A binder for this site on the B12-binding N-terminal domain of the Methanosarcina barkeri methanol-corrinoid protein has to suit two kinds of chemistry. The largely helical surface is rich in methionine, leucine and isoleucine, which favor burial, but it also carries acidic side chains that need water or polar partners.

Target sequence: AEELYPKDELIYPIAKAIFEGEEDDVVEGLQAAIEAGKDPIDLIDDALMVGMGVVIRLYDEGVIFLPNVMMSADAMLEGIEYCKENSGATPKTKG

Starting antibody Fv: VH: QVQLVQSGAEVKKPGASVKVSCKAFGYTFTFYNIHWVRQAPGQGLEWVGWILPIINYTNYAQKFQGRVTMTRDTSISTAYMELSRLRSDDTAVYYCARLSDRKGALDIWGQGTMVTVSS VL: DIQMTQSPSSVSASVGDRVTIACRASESVGSFLNWYQQRPGKAPQLLIYAASTLQSGVPSRFSGSGSGTDFTLTINSLQPEDFATYYCQQIAGNHITFGGGTKLEIK

The predicted pose of the binder on its target:
Amino acid sequence: AEELYPKDELIYPIAKAIFEGEEDDVVEGLQAAIEAGKDPIDLIDDALMVGMGVVIRLYDEGVIFLPNVMMSADAMLEGIEYCKENSGATPKTKG
Amino acid sequence: QVQLVQSGAEVKKPGASVKVSCKAFGYTFTFYNIHWVRQAPGQGLEWVGWILPIINYTNYAQKFQGRVTMTRDTSISTAYMELSRLRSDDTAVYYCARLSDRKGALDIWGQGTMVTVSS
Amino acid sequence: DIQMTQSPSSVSASVGDRVTIACRASESVGSFLNWYQQRPGKAPQLLIYAASTLQSGVPSRFSGSGSGTDFTLTINSLQPEDFATYYCQQIAGNHITFGGGTKLEIK
């Protein structure tokens, strides 16, 4: 399972939190990545969708079941809302 | 008001395909899964499959693999189910239903679409 | 897939009666068990979710109990509008499955 996650130190914790269905850890990871200069809108595709992709793959393989998918999907939606609320929060080019 | 509104009844011949639509009102379409459930006349409920609209992910009951396709158009908050190579035993009312992840349940159902397959 | 068995397949009862419907899963579903009511000619409606939680707007005469493999839907003080078919449904496995249904007829 660990091999399925991205290796980026800012992205990996977010993707793992999506898999675990841990909304607070998703938001914490997103906050850290944004503070480090990642674009909140890019994080939707780069972290949240990647984490959900791991979930869907394991669900297709029969490793996890519907309750797991439902928890991860809820965490992803919370993360998407966080990213949208924080878009434009890191104007580094004006620095 | 939260509701799902389905397309009208269809009469088809064996071997044809049917595409049923399911339009969502009163809630954010991409926040909920859509499940399809059918009911043959006088029979119980049979799950067909589901779609997660935000990532366009689908999963189908084994019985329907290869014959069903579920799609969506998020710009008009609409889900679709297409069933191909129709047989007489596909005659049923087809429902779409919204899954609430928090409840773990199908909390809003469409009115149903009767699909009749006859020679 | 997890098989859901309902009993009885039909029941006839009078207004005011207490009716009990059983649902058994072929393997544990925890509390991931829902009940739906379907009136003739209408779509199903959610009645109870998570084994025992009433959906908003459902009268308090309905209750659900059980966990694991054995579940019960109870209707206290049966009313004429309760004439319907009732389905249990699990959402613990890889795919959703429904019980065969219990038709409730009012005498």
């Amino acid at each position: 399972a660990e091999e399925l996650y991205p290796k980026d130190e800012l992205i990996y914790p977010i993707a793992k939190a999506i898999f675990e269905g841990e909304e607070d850890d998703v938001v914490e990871g997103l906050q850290a990545a944004i503070e480090a200069g990642k674009d909140p809108i890019d994080l939707i595709d780069d972290a949240l969708m990647v984490g959900m992709g791991v979930v869907i793959r394991l669900y297709d393989e029969g490793v996890i079941f519907l309750p797991n998918v439902m928890m991860s999907a809820d965490a992803m939606l919370e993360g998407i809302e966080y990213c949208k609320e924080n878009s434009g929060a890191t104007p580094k080019t004006k620095g | 008001q939260v509701q799902l509104v389905q397309s009208g009844a269809e009469v088809k011949k064996p071997g044809a395909s049917v595409k049923v639509s399911c339009k969502a009102f009163g809630y954010t379409f991409t926040f909920y899964n859509i499940h399809w459930v059918r009911q043959a006349p006088g029979q119980g409920l049979e799950w067909v499959g589901w779609i997660l609209p935000i990532i366009n992910y689908t999963n189908y009951a084994q019985k329907f693999q290869g014959r069903v396709t579920m799609t969506r158009d998020t710009s008009i908050s609409t889900a679709y189910m297409e069933l191909s190579r129709l047989r007489s035993d596909d005659t049923a009312v087809y429902y779409c239903a919204r899954l609430s992840d928090r409840k773990g349940a199908l909390d809003i159902w469409g009115q149903g679409t009767m699909v009749t397959v006859s020679s | 897939d997890i098989q859901m068995t309902q009993s009885p397949s039909s029941v006839s009862a009078s207004v005011g009666d207490r009716v009990t419907i059983a649902c058994r899963a072929s393997e544990s579903v925890g509390s991931f068990l829902n009940w739906y009511q379907q009136r003739p000619g209408k779509a199903p409606q959610l009645l109870i979710y998570a084994a025992s939680t009433l959906q908003s707007g459902v009268p308090s005469r309905f209750s659900g109990s059980g966990s694991g493999t054995d579940f019960t839907l109870t209707i206290n003080s049966l009313q004429p509008e309760d004439f319907a078919t009732y389905y249990c449904q699990q959402i613990a496995g890889n795919h959703i499955t429904f019980g065969g249904g219990t038709k409730l007829e009012i005498k």

Residues are numbered sequentially along each chain, without an antibody numbering scheme. All structures and effects on binding were computed from a prediction of the interface, and none was measured.

In the starting model, heavy-chain Trp50 and Tyr57 of CDR-H2 hydrogen-bonded to target Tyr59 and Asp60, respectively. CDR-H3 lay against target Met70, and CDR-L3 made backbone hydrogen bonds to target Tyr59 and Leu66. Each trial was compared with the reference, the best design up to that point, and its swaps were dropped unless it took over that role.

Trial 1 combined light-chain p.Gly93Ser and p.Asn94Lys, and it ranked far worse. Light-chain Gly93 had formed a backbone hydrogen bond with target Leu66, while its neighbor Asn94 had bonded to target Tyr59 and rested on Phe65. The variant could not be placed reliably, leaving no new contacts to explain the drop or implicate either swap.

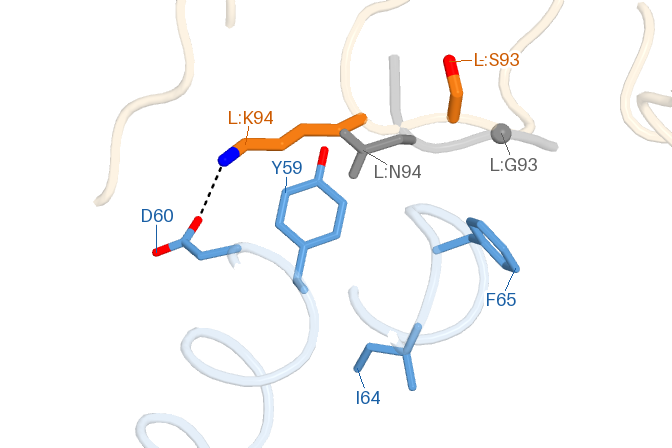
Light-chain p.Gly93Ser and p.Asn94Lys near target Tyr59, Asp60 and Phe65, with old side chains gray, new ones orange and target residues blue. The close-ups each come from a single predicted structure, whose polar contacts are dashed; the description keeps to bonds found in a majority of the models.

In trial 2, heavy-chain p.Phe31Asp and p.Tyr57Val had a large negative predicted effect. The phenylalanine had covered target Leu77, and the tyrosine had spanned target Ile56, Tyr59 and Asp60. No dependable arrangement emerged. Valine lacks tyrosine's reach and hydroxyl, a plausible cause, although adding aspartate near an acidic target may also have hurt.

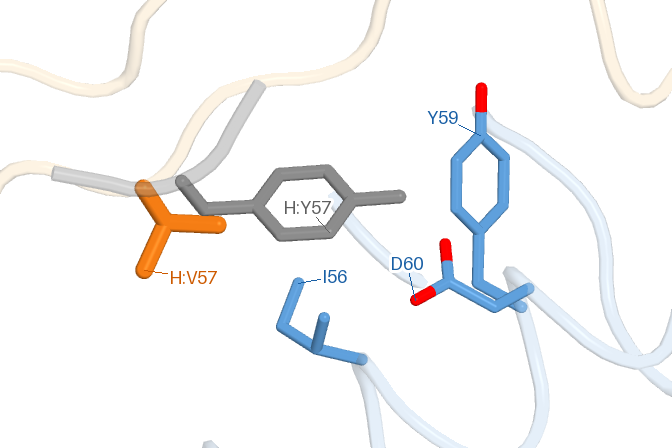
Heavy-chain p.Tyr57Val beside target Ile56, Tyr59 and Asp60.

Trial 3 paired heavy-chain p.Asp101Tyr with light-chain p.Ile91Asn and ranked about level with the reference. The aspartate had contacted target Met70, whereas tyrosine also reached Ala73, Asp74 and Leu77. The asparagine retained isoleucine's contacts with target Leu66 and Met70, but heavy-chain Trp50 lost target Leu66. Broader coverage brought no net advantage.

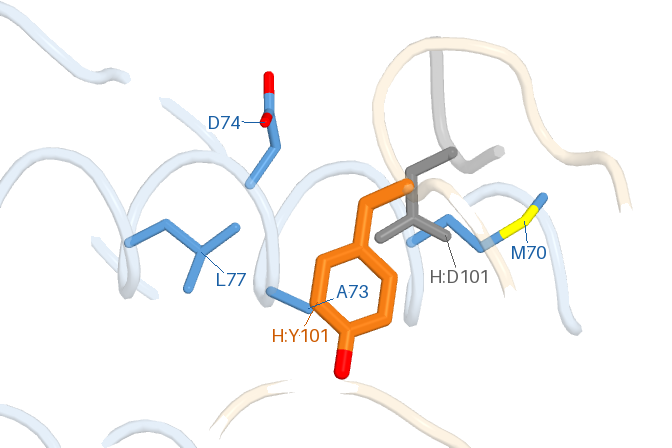
Heavy-chain p.Asp101Tyr with target Met70, Ala73, Asp74 and Leu77.

Heavy-chain p.Tyr57Val and light-chain p.Ala92Thr, in trial 4, ranked far worse. The alanine had only grazed target Phe65 and Pro67, and the variant's placement was uncertain. A second failure involving valine pointed toward the lost tyrosine ring and its hydrogen bond to target Asp60, without isolating that swap.

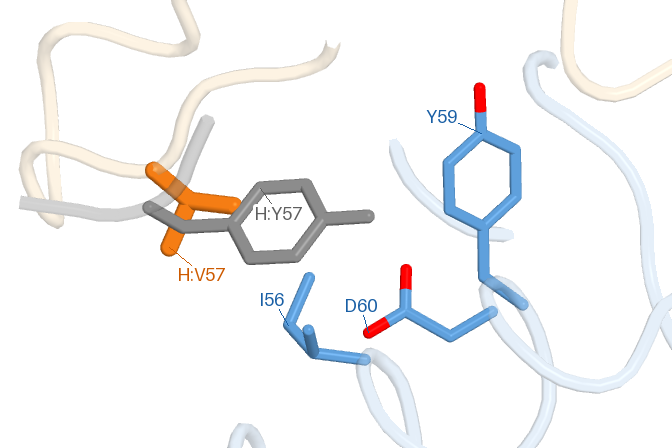
Heavy-chain p.Tyr57Val facing target Ile56, Tyr59 and Asp60.

For trial 5, heavy-chain p.Arg102Lys and light-chain p.Ile91Val, the predicted effect was neutral. Arginine had scarcely reached target Asp74, while lysine formed salt bridges with target Glu23, Asp74 and Glu78. Valine still met target Leu66 and Met70. Heavy-chain Trp50 and Ile55 lost contact with target Leu66 and Ile56, respectively, which may have offset the charge pairing.

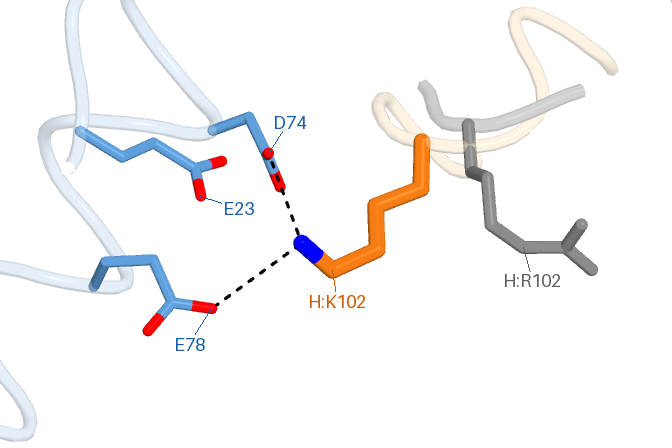
Heavy-chain p.Arg102Lys among target Glu23, Asp74 and Glu78.

Trial 6 introduced heavy-chain p.Thr30Leu and p.Ile54Trp, leaving the ranking essentially unchanged. Tryptophan extended isoleucine's contacts with target Met49 and Ile80 to include Ile44, Leu48 and Met76. The leucine found no stable partner where threonine had brushed target Leu77, and heavy-chain Trp50 again lost target Leu66. There was room for bulk, but no evident reward.

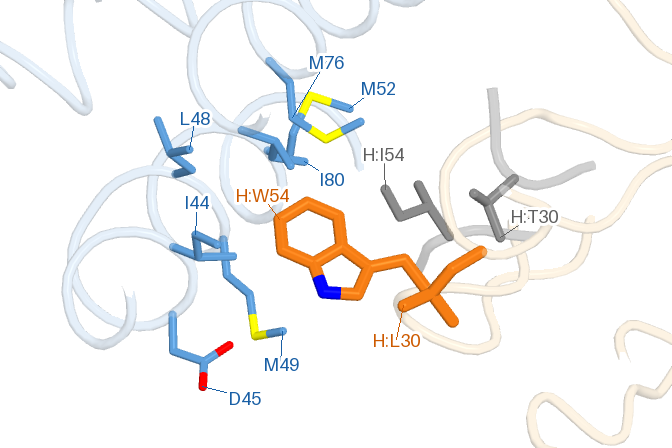
Heavy-chain p.Thr30Leu and p.Ile54Trp with target Ile44, Leu48, Met49, Met76 and Ile80.

With light-chain p.Phe32Tyr and p.Asn94Lys, trial 7 ranked about the same as the reference. Tyrosine kept the ring contact with target Pro67 and added Met70. Lysine preserved the backbone bond to target Tyr59 and the Phe65 contact, while also lying along target Tyr59 and Asp60 and bonding to the latter's backbone. This lysine alone therefore seemed insufficient to explain trial 1.

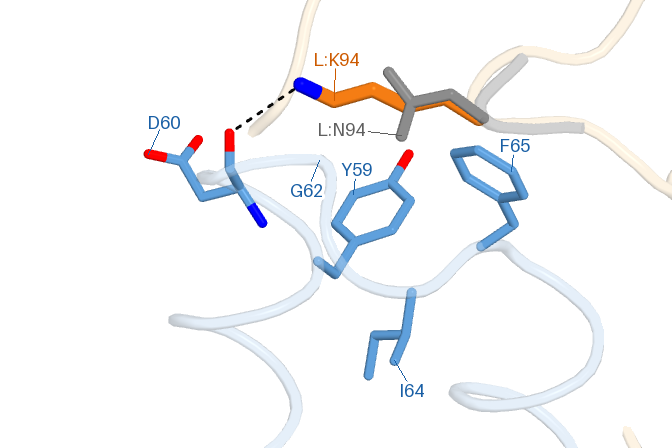
Light-chain p.Asn94Lys beside target Tyr59, Asp60 and Phe65.

Trial 8 combined heavy-chain p.Phe31Asn and p.Arg102Lys, and it ranked better. Asparagine gave up most of phenylalanine's contact with target Leu77, lysine bridged target Glu23 and Asp74, and heavy-chain Ile55 gained target Met76. Pairing those carboxylates plausibly helped, but the same lysine had brought no gain in trial 5, so its partner swap apparently mattered. Both swaps entered the reference.

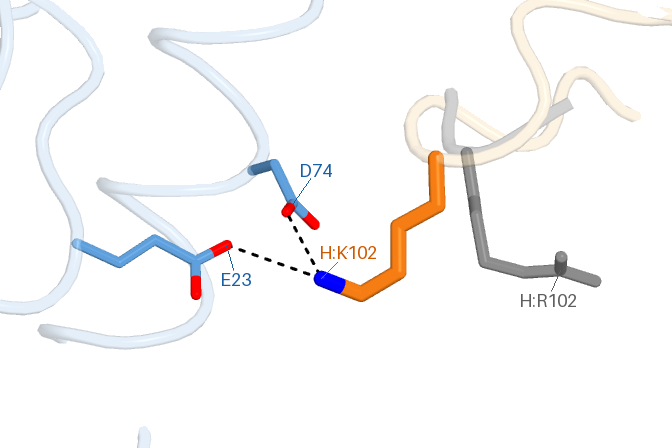
Heavy-chain p.Arg102Lys with target Glu23 and Asp74.

In trial 9, heavy-chain p.Gly104Leu and light-chain p.Asn94Lys had a slightly positive predicted effect. Where glycine had hardly met target Met70, leucine settled against both Pro67 and Met70. Heavy-chain Asn33 and Trp50 also gained that methionine, while light-chain Ile91 lost it. The lysine repeated its contacts from the neutral trial 7, suggesting, without proof, that the added nonpolar packing contributed. Both swaps were carried forward.

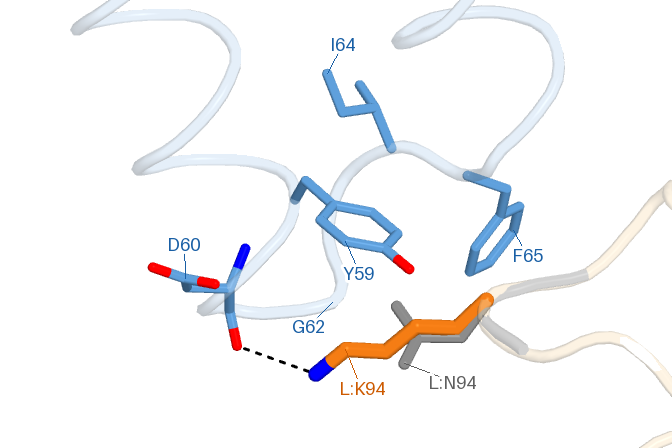
Light-chain p.Asn94Lys near target Tyr59, Asp60 and Phe65.

Heavy-chain p.Asp101Asn and light-chain p.Gly93Ser made no appreciable difference in trial 10. Asparagine kept aspartate's contacts with target Met70 and Asp74 while removing a negative charge beside the latter. Serine preserved the backbone bond to target Leu66. The light-chain Ser93 and Lys94 pair from trial 1 was thus tolerated here, implying that its effect depended on the surrounding sequence.

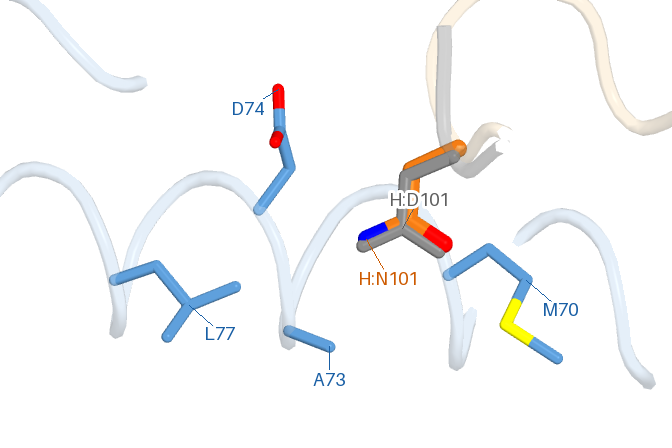
Heavy-chain p.Asp101Asn beside target Met70 and Asp74.

Trial 11 tested heavy-chain p.Leu52Ala and p.Asp101Asn, with a neutral predicted effect. Asparagine replaced the like-charge approach to target Asp74 with a hydrogen bond. Alanine lost leucine's faint contacts with target Met52 and Ala73, and heavy-chain Asn33 left target Met70, perhaps cancelling any benefit.

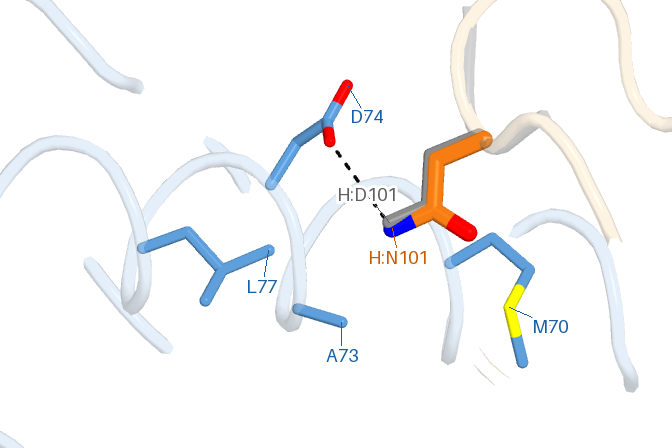
Heavy-chain p.Asp101Asn with target Met70, Ala73 and Asp74.

Trial 12, carrying heavy-chain p.Asn33Ile and p.Tyr57Gln, ranked far worse. The asparagine had touched target Met70 and the tyrosine had covered target Ile56, Tyr59 and Asp60, but the variant yielded no trustworthy complex. Glutamine can hydrogen-bond yet has no aromatic face, so the ring may have been important, though the new isoleucine could share the blame.

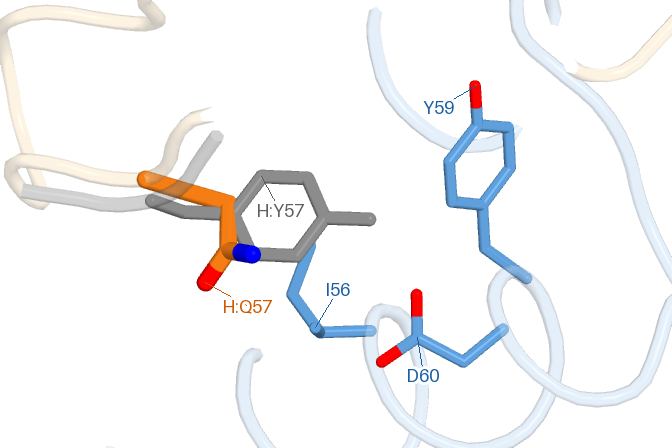
Heavy-chain p.Tyr57Gln near target Ile56, Tyr59 and Asp60.

After heavy-chain p.Ile54Val and light-chain p.Ile91Thr in trial 13, the ranking held steady. Valine maintained the contact with target Leu77. Threonine only skimmed target Leu66, which isoleucine had pressed against, but light-chain Ile96 picked up that contact and may have compensated.

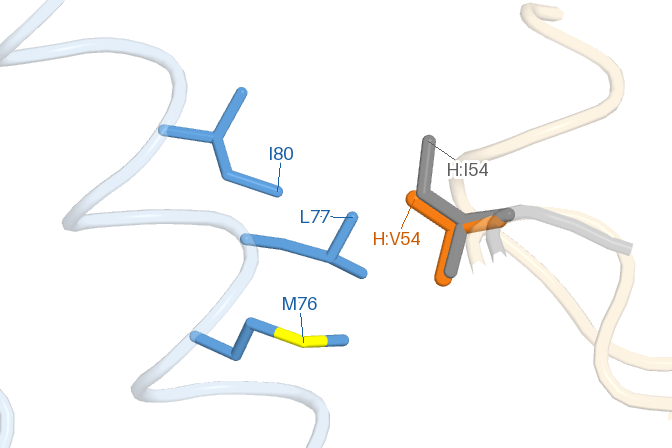
Heavy-chain p.Ile54Val with target Met76, Leu77 and Ile80.

Trial 14 joined heavy-chain p.Lys102His to light-chain p.Lys94Ile and ranked alongside the reference. Histidine lost the salt bridges to target Glu23 and Asp74. Isoleucine traded target Asp60 for Gly62 while keeping the backbone bond to target Tyr59. The contacts did not explain why these losses cost so little, which cautioned against crediting trial 8 to salt bridges alone.

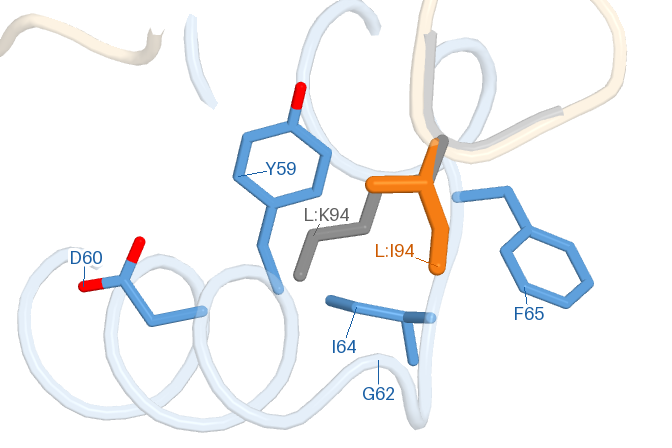
Light-chain p.Lys94Ile beside target Tyr59, Gly62 and Phe65.

Light-chain p.Phe32Tyr and p.Ile91Thr gave a neutral result in trial 15. Either aromatic ring rested on target Pro67. As threonine loosened the contact with target Leu66, heavy-chain Leu104 shifted onto it from target Pro67, again suggesting that neighbors could cover for a smaller residue.

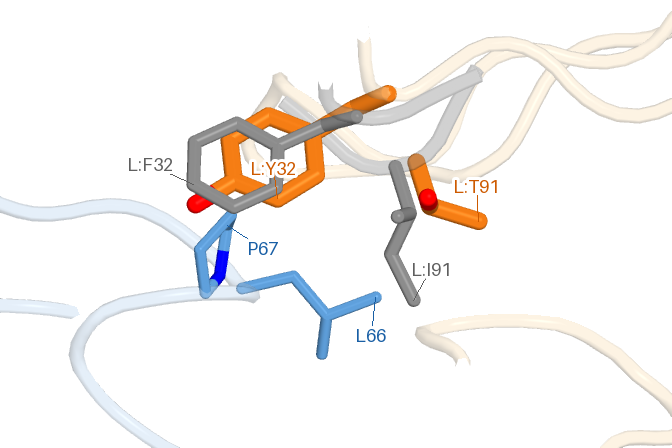
Light-chain p.Phe32Tyr and p.Ile91Thr with target Leu66 and Pro67.

In trial 16, light-chain p.Lys94Ala and p.His95Trp left the ranking about where it was. Alanine dropped lysine's contacts with target Asp60 but retained target Phe65 and the backbone bond to Tyr59, so a long side chain appeared dispensable. Tryptophan, like histidine, made only glancing contact with target Leu66.

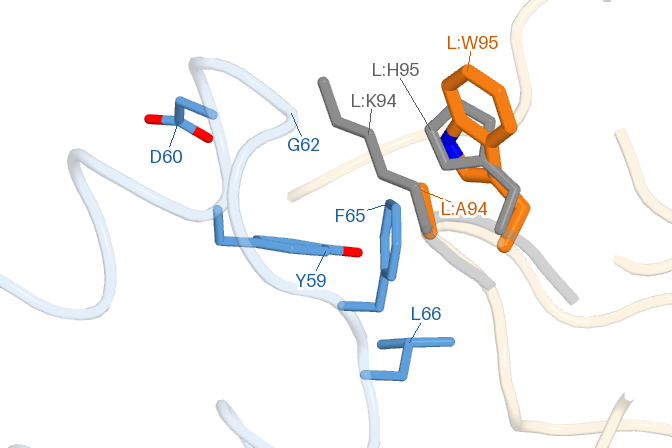
Light-chain p.Lys94Ala and p.His95Trp near target Tyr59, Phe65 and Leu66.

Trial 17 combined heavy-chain p.Asn33Ser and p.Asp101Asn, and it ranked slightly better. Serine eased away from target Met70, while the new asparagine hydrogen-bonded to target Asp74, where aspartate had presented a like charge. Because that swap had featured in the neutral trials 10 and 11, the gain may have required the smaller serine. Both swaps joined the reference.

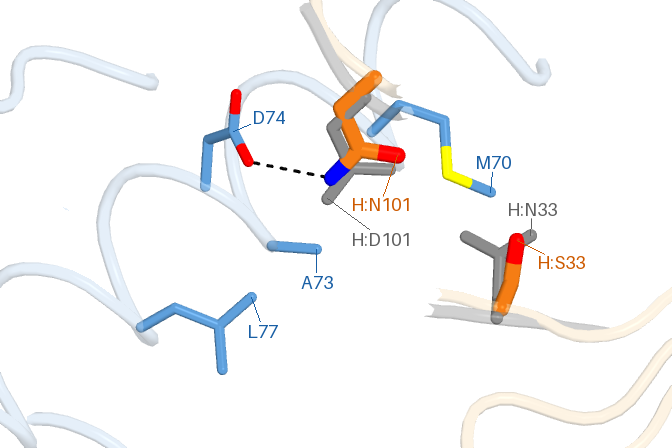
Heavy-chain p.Asn33Ser and p.Asp101Asn with target Met70 and Asp74.

For light-chain p.Ile91Thr and p.His95Arg, in trial 18, the predicted effect was negligible. Threonine again withdrew from close contact with target Leu66 as heavy-chain Leu104 and light-chain Ile96 took it up. Arginine made no lasting contact, but histidine had only brushed target Tyr59 and Leu66, leaving little to lose.

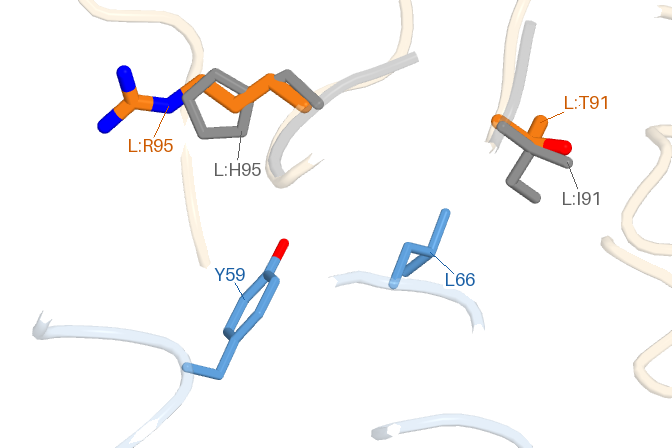
Light-chain p.Ile91Thr and p.His95Arg beside target Tyr59 and Leu66.

Trial 19 paired light-chain p.Ile91Trp with p.Ala92Gly and ranked far worse. Tryptophan kept target Leu66 and added Met70, while glycine remained as marginal as alanine near target Phe65 and Pro67. However, heavy-chain Trp50 lost both its hydrogen bond and its packing with target Tyr59. The bulky ring or a more flexible loop may have disturbed that interaction, and a new bond from heavy-chain Asn59 to target Tyr59 evidently did not make up for it.

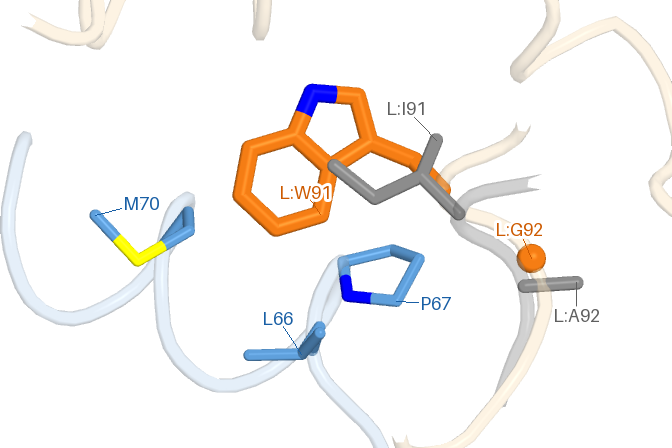
Light-chain p.Ile91Trp and p.Ala92Gly with target Leu66, Pro67 and Met70.

The best design overall came from trial 17 and ranked far better than the start, with a confidently predicted interface. It carried heavy-chain p.Phe31Asn, p.Asn33Ser, p.Asp101Asn, p.Arg102Lys and p.Gly104Leu, together with light-chain p.Asn94Lys.

Final design: VH: QVQLVQSGAEVKKPGASVKVSCKAFGYTFTNYSIHWVRQAPGQGLEWVGWILPIINYTNYAQKFQGRVTMTRDTSISTAYMELSRLRSDDTAVYYCARLSNKKLALDIWGQGTMVTVSS VL: DIQMTQSPSSVSASVGDRVTIACRASESVGSFLNWYQQRPGKAPQLLIYAASTLQSGVPSRFSGSGSGTDFTLTINSLQPEDFATYYCQQIAGKHITFGGGTKLEIK

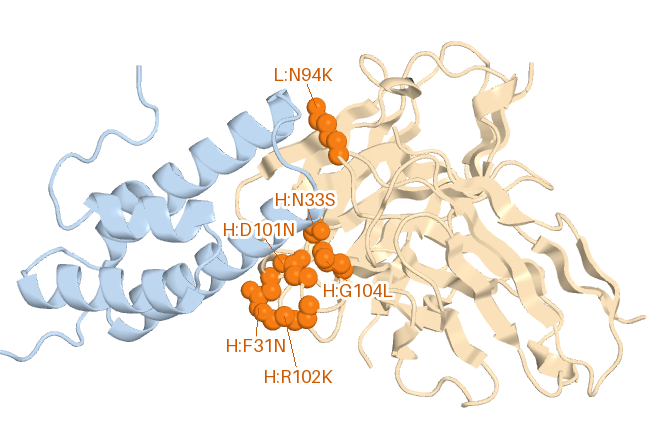
The whole final complex, with the target pale blue, the binder pale orange and side chains that differ from the start as orange spheres.

The predictions favor keeping aromatic, hydrogen-bonding side chains at heavy-chain positions 50 and 57, against target Tyr59 and Asp60. Every variant that replaced heavy-chain Tyr57 ranked far worse, as did the one that detached heavy-chain Trp50 from target Tyr59, although each carried two swaps. Around this core, they favor nonpolar cover: heavy-chain Leu99 and Leu104 and an aromatic light-chain residue 32 over target Pro67 and Met70, and heavy-chain residues 54 and 55 around target Met76.

Near target Glu23 and Asp74, the preferred combination is a neutral amide at heavy-chain 101 and lysine at 102, accompanied by small polar residues at heavy-chain 31 and 33, though the salt bridges appear replaceable. Light-chain 93 and 94 seem to need their backbone hydrogen bonds more than any particular side chain. The predictions give no reason to add bulk merely to enlarge the contact area, and they argue against removing the ring at heavy-chain 57 or combining tryptophan at light-chain 91 with glycine at 92.